# Mutating a nanobody against a Candidatus Accumulibacter protein

The surface covered by this nanobody consisted of two neighbouring loops, one carrying a proline and the other leading into a leucine-rich helix, with charged side chains around the edge. It belonged to a polyhydroxyalkanoic acid system family protein from Candidatus Accumulibacter.

Target sequence: MSDIIIRRQHGKSLAEARASAEHMAAELKEEFDLDYIWIGNVMRFKRPGVAGELSVNDQTVALNIRLGLLLFALKPAIEREIHRFFDENFPS

Starting nanobody: EVQLVESGGGQVETGGSLRLSCQASGSDFSKYNMAWFRQRPGKEREFVATIFVLRGIKTYGSSVKGRFTISRDNAKSTVYLQMNSLKPEDTAVYYCYAEYVDENSWGQGTQVTVSS

Residues are numbered sequentially along each chain, not by an antibody scheme. At the start, binder A35, F37, T50, F52, Y97 and E99 surrounded target L70, while binder N33, V53 and Y100 met target P48. Each mutant was made from the best design so far, called the template. All structures and binding outcomes here were computed, not measured.

1. Y100->D + V101->I changed two CDR3 residues that had rested against target P48 and K46, respectively. This mutant was predicted to bind more tightly than the starting design and became the template. D100 made no steady contact, but I101 lay against target G49, V50, A51, R66 and L67. The larger aliphatic side chain may have filled that patch better, although neither mutation was tested alone.

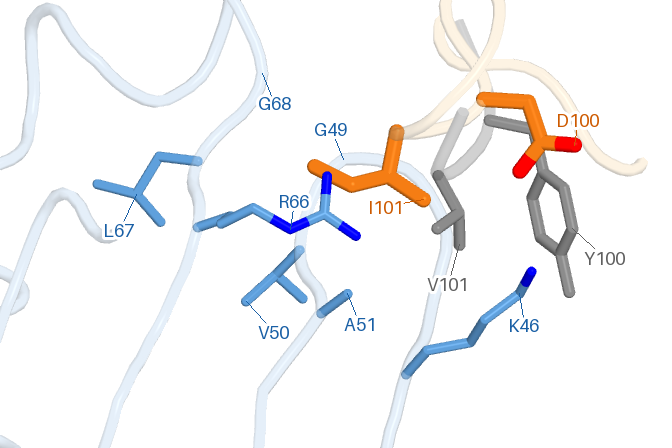
Y100->D + V101->I, with old side chains in gray, new ones in orange and target residues, including K46, V50, A51, R66 and L67, in blue. Here and below, any dashes link polar atoms that lie close in one sampled model; the discussion ignores those that don't recur across predictions.

2. L54->I altered a CDR2 leucine that touched target F32 and R47. The prediction classed it as affinity-enhancing, and it was carried forward. I54 kept only the F32 contact. Binder N33 and R55 lost hydrogen bonds to the target backbone, while binder K31 gained a salt bridge with target D33, a backbone hydrogen bond to R47 and packing against P48. The benefit may therefore have come from a shift in how the loops sat.

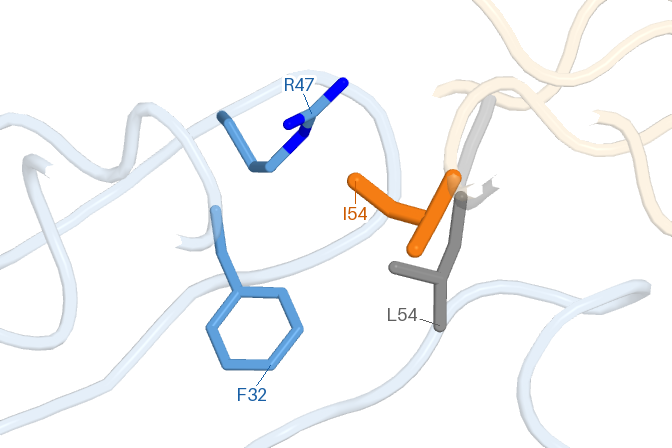
L54->I with target F32 and R47, the old binder overlaid on the new pose.

3. Y32->F + M34->V + A35->W + F52->M spanned CDR1 and CDR2. Binder Y32 had touched target P48, M34 had grazed target L70, A35 had sat against it, and F52 had covered target L70, L71 and L74. Introducing these mutations greatly decreased predicted affinity, and they were dropped. No reliable pose emerged. A tryptophan may have crowded target L70, but the four effects could not be separated.

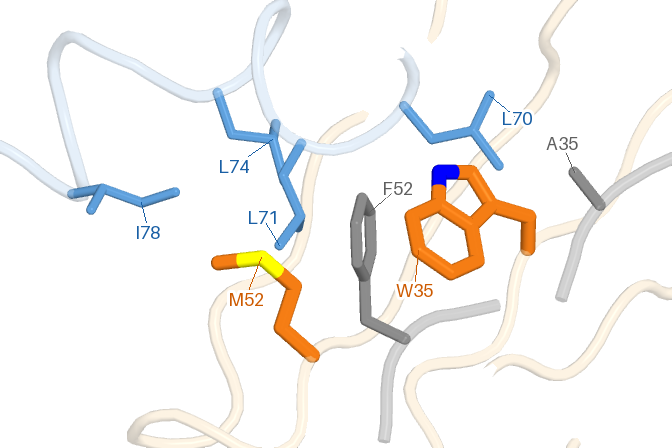
F52->M + A35->W with target L70, L71, L74 and I78.

4. D102->L replaced a CDR3 aspartate that formed salt bridges with target K46 and R66. The mutant was predicted to bind far less tightly than the template, which was retained. L102 packed against target A51, R66 and L67, while binder K31 lost its contacts. The added hydrophobic contact apparently could not repay the loss of charge pairing.

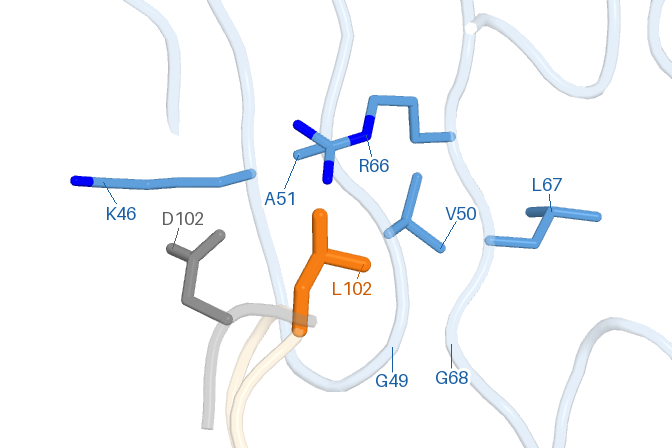
D102->L with target K46, A51, R66 and L67.

5. Y97->E exchanged a CDR3 ring that lay against target L69 and L70. It was classed as strongly affinity-reducing in the prediction and was discarded. E97 only brushed L70, and binder I101 lost target A51, although binder R55 gained a salt bridge with target E31. A carboxylate, costly to remove from water, was probably a poor cover for two leucines.

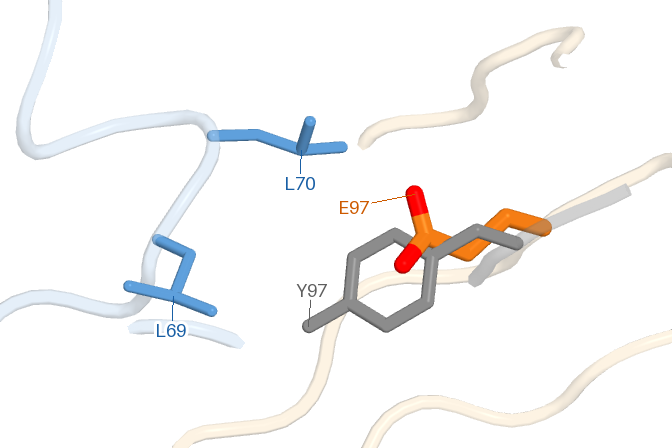
Y97->E with target L69 and L70.

6. F52->M, this time alone, changed the CDR2 ring covering target L70, L71 and L74. Introducing it sharply decreased predicted affinity, so F52 stayed. Methionine reached L70 and L71 but not L74, and binder K31 and Y32 came away from target P48. Hydrophobicity alone seemed insufficient here, and the ring's broad, rigid shape probably mattered.

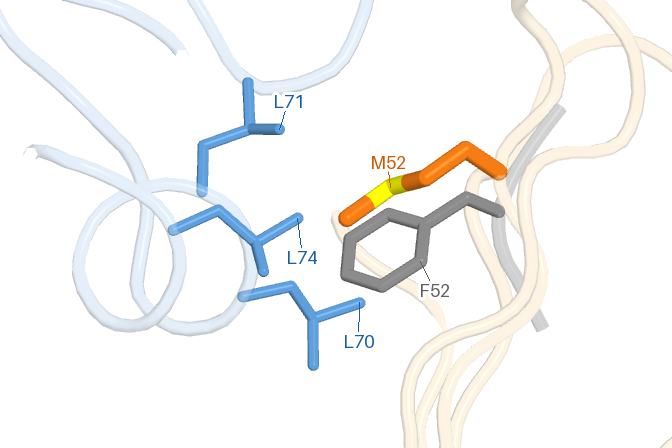
F52->M with target L70, L71 and L74.

7. E99->W replaced a CDR3 glutamate that touched target G49, G68, L70 and L71 and hydrogen-bonded to the backbone of L69, L70 and L71. The mutant was predicted to bind far less tightly than the template and was set aside. The nanobody adopted a different pose, with W99 against target I39 and R44. A carboxylate can accept hydrogen bonds from the free backbone amides at the start of a helix, so the mutation probably removed an anchor.

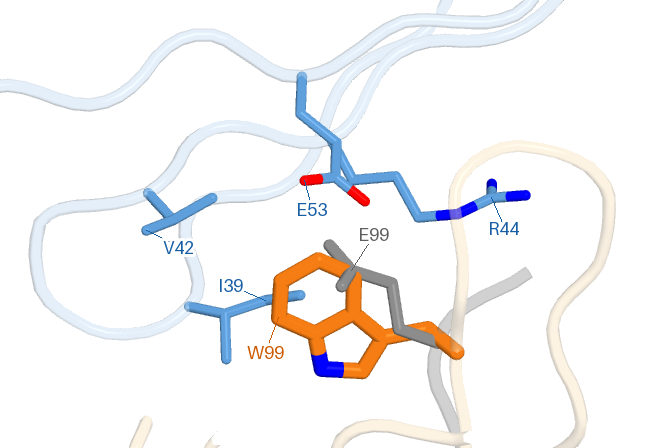
E99->W with target I39, V42, R44 and E53, the old binder overlaid on the new pose.

8. K31->R changed the CDR1 lysine that paired with target D33, touched P48 and hydrogen-bonded through its backbone to R47. The computed classification was affinity-enhancing, making this the template. R31 kept those contacts and added a salt bridge with target D35 and a hydrogen bond to the D33 backbone. Binder R55 also paired with target E31. Arginine's broad guanidinium group likely engaged both aspartates more readily than lysine's single amine could.

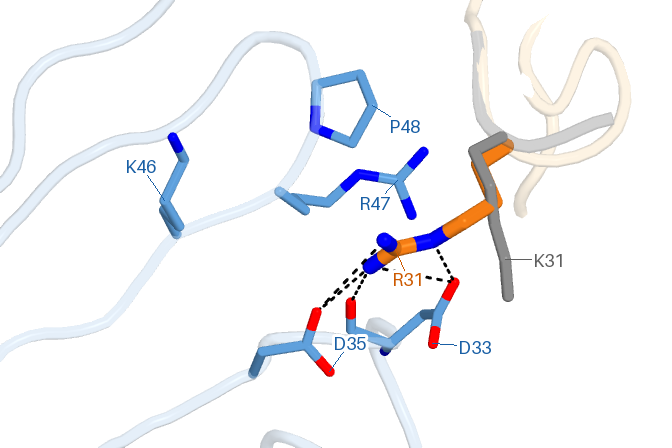
K31->R with target D33, D35, R47 and P48.

9. R31->W + Y32->W replaced that arginine and the neighbouring tyrosine, which rested on target P48. Introducing the pair greatly decreased predicted affinity, and neither was kept. W31 retained only the P48 contact, W32 found no steady partner, and binder E99 lost its hydrogen bond to target L71. Lost salt bridges and added bulk may both have contributed.

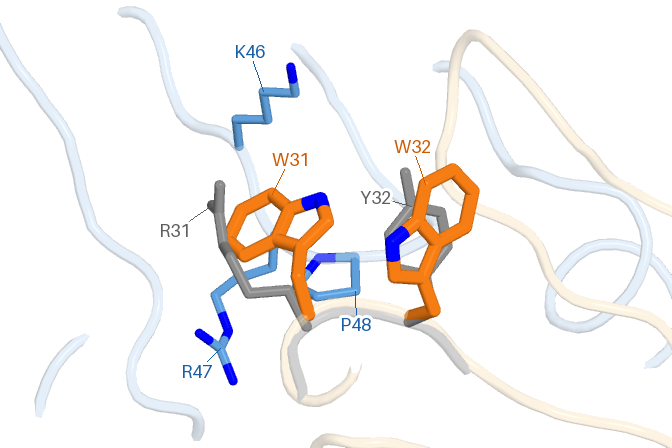
R31->W + Y32->W with target K46, R47 and P48, the old binder overlaid on the new pose.

10. I57->L altered a CDR2 residue with no lasting target contact. The mutant was predicted to bind about as tightly as the template, which stayed in place. L57 just grazed target L74, presumably too lightly to matter.

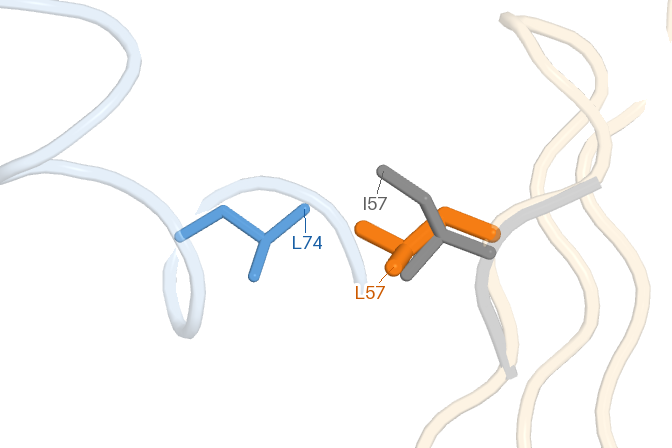
I57->L with target L74.

11. R31->W + E99->Q changed the arginine paired with target D33 and D35 and the glutamate bonded to the backbone of target L69, L70 and L71. The prediction was strongly affinity-reducing, and the template stood. The nanobody could not be placed with confidence. Glutamine resembles glutamate but lacks its charge, which might have weakened the backbone bonds, though W31 could also have been responsible.

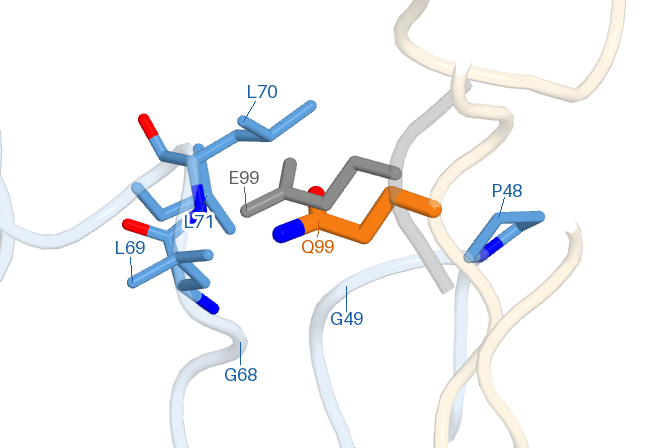
E99->Q with target G49, G68, L69, L70 and L71.

12. R31->G removed the side chain that reached target D33, D35 and P48. Introducing it decreased predicted affinity, so arginine was retained. G31 preserved only the backbone hydrogen bond to target R47, suggesting that the side-chain contacts had made a contribution of their own.

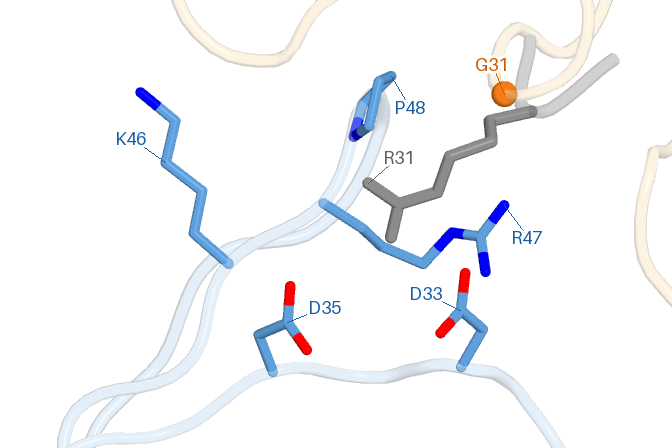
R31->G with target D33, D35, R47 and P48.

13. I57->L + K58->R + E103->P + N104->D changed two CDR2 and two CDR3 residues, none in steady contact with the target. The mutant was predicted to bind more tightly than the template and replaced it. L57 grazed target L74, and the other three still had no steady partner. Nearby, binder D100 gained contact with target P48 and a hydrogen bond to the G49 backbone, and binder I101 settled against target V50. Proline may have stiffened CDR3 in a useful shape, but no single mutation could be credited.

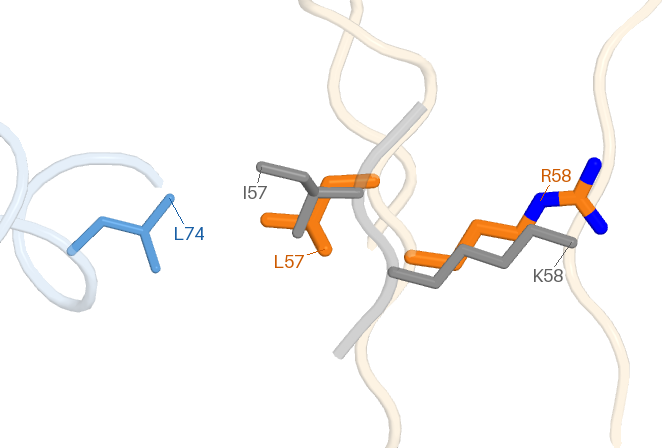
I57->L + K58->R with target L74.

14. R31->T put a short polar residue in place of the arginine bridging target D33 and D35. It was classed as affinity-reducing in the prediction and was not kept. T31 maintained the backbone bond to target R47 and the packing on P48, but reached neither aspartate. Together with the glycine mutant, this pointed to the aspartate contacts as arginine's likely advantage.

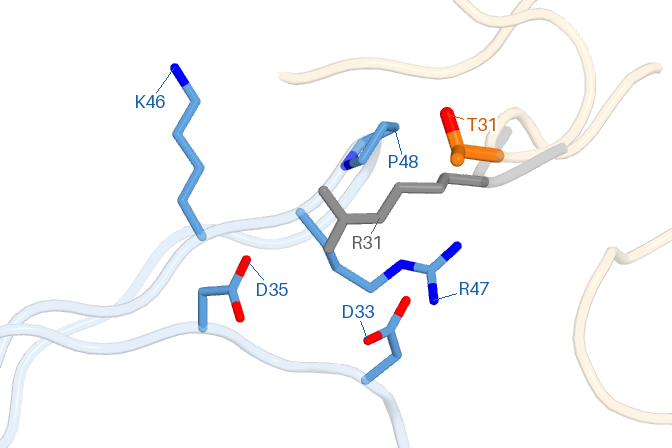
R31->T with target D33, D35, R47 and P48.

15. E99->K reversed the charge of the residue bonded to the backbone of target L69, L70 and L71. Introducing it greatly decreased predicted affinity, and E99 stayed. No dependable pose was obtained. Lysine's charged amine cannot accept hydrogen bonds and would probably be disfavored at the partially positive start of a helix.

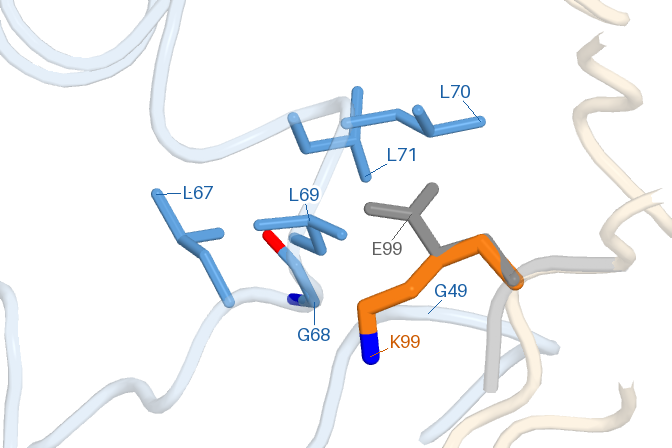
E99->K with target G68, L69, L70 and L71, the mutant overlaid on the earlier pose.

16. Y32->P + L57->M changed the tyrosine on target P48 and the leucine grazing target L74. The mutant was predicted to bind less tightly than the template and was dropped. M57 made fuller contact with L74, whereas P32 scarcely reached P48. Losing the ring, or constraining CDR1 with proline, may have outweighed any benefit from methionine.

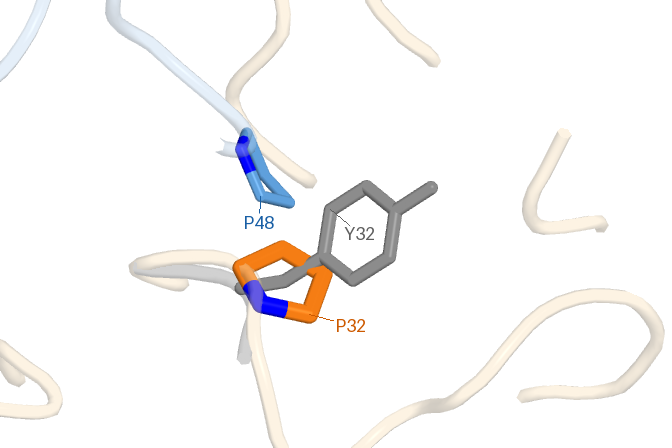
Y32->P with target P48.

17. D100->G replaced the CDR3 aspartate that touched target P48 and hydrogen-bonded to the G49 backbone. The computed classification was affinity-neutral, so the template was unchanged. G100 only skimmed target G49 and G68, and binder R55 lost its salt bridge with target E31. The lost interactions apparently added little overall, which also cautioned against attributing the gain in mutant 13 to D100.

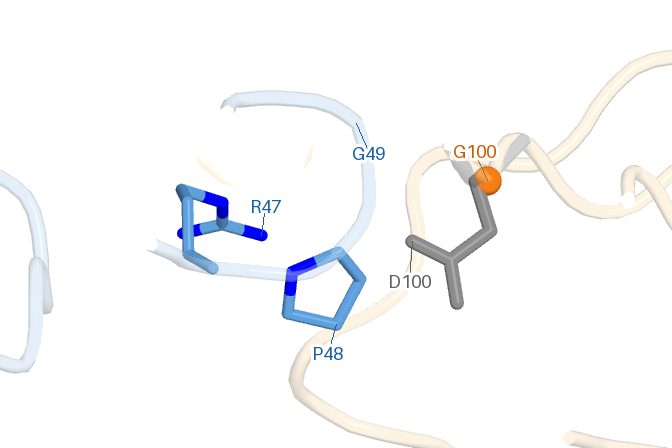
D100->G with target R47, P48 and G49.

18. E99->Y + I101->L changed the glutamate at the start of the target helix and the isoleucine lying on target G49, V50, A51, R66 and L67. Introducing both sharply decreased predicted affinity, and they were discarded. There was no trustworthy pose to inspect. The earlier mutations at binder position 99 made glutamate's loss the likelier cause, leaving the effect of L101 unknown.

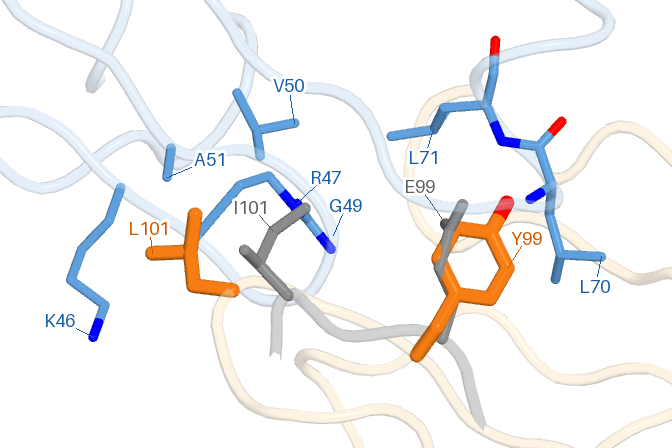
E99->Y + I101->L with target G49, V50, A51, L70 and L71, the mutant overlaid on the earlier pose.

19. V53->I + Y97->D altered a CDR2 valine that brushed target R47 and the tyrosine covering target L69 and L70. The mutant was predicted to bind far less tightly than the template, which was retained. I53 packed against R47, but D97 hardly met L70, and binder D100 lost its contacts. As with Y97->E, trading the ring for an acid beside the leucines was the probable cause.

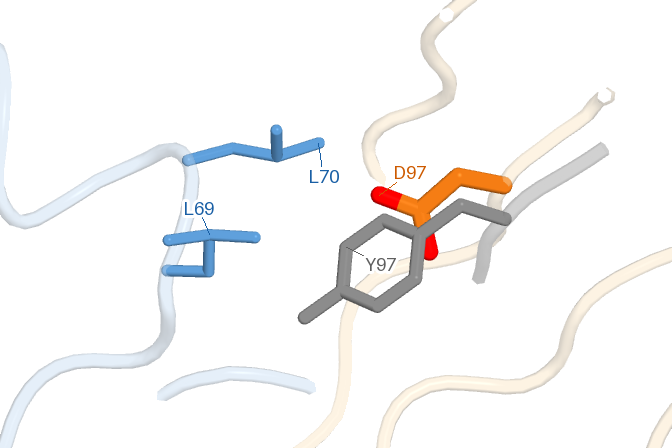
Y97->D with target L69 and L70.

The best design overall was mutant 13, carrying K31->R + L54->I + I57->L + K58->R + Y100->D + V101->I + E103->P + N104->D. It was predicted to bind far more tightly than the starting nanobody, with a confidently modelled interface.

Final nanobody: EVQLVESGGGQVETGGSLRLSCQASGSDFSRYNMAWFRQRPGKEREFVATIFVIRGLRTYGSSVKGRFTISRDNAKSTVYLQMNSLKPEDTAVYYCYAEDIDPDSWGQGTQVTVSS

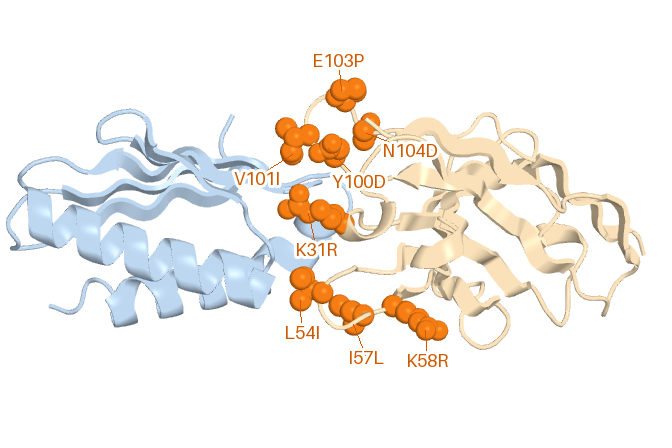
The final complex, with the target in pale blue, the binder in pale orange and side chains that differ from the start as orange spheres.

The predictions favored a binder that enclosed the target's leucine patch of L69, L70, L71 and L74. Aromatic rings at binder positions 52 and 97 suited this role, alongside A35, F37 and T50, while glutamate at 99 held the target backbone. Isoleucine was favored over leucine at binder position 54, against target F32. Isoleucine at 101 fitted the patch around target A51 and L67, though its benefit was never isolated.

At the edge, the predictions favored complementary charges: arginine at binder position 31 for target D33 and D35, and aspartate at 102 for target R66. Tyrosine at binder position 32, against target P48, appeared worth keeping, although it was only changed alongside other residues. Binder positions 57 and 100 tolerated the single mutations tried. The changes to avoid, on these predictions, were acids at 97, methionine at 52, bulky or positive replacements at 99, and trading the salt bridges at 31 or 102 for uncharged side chains.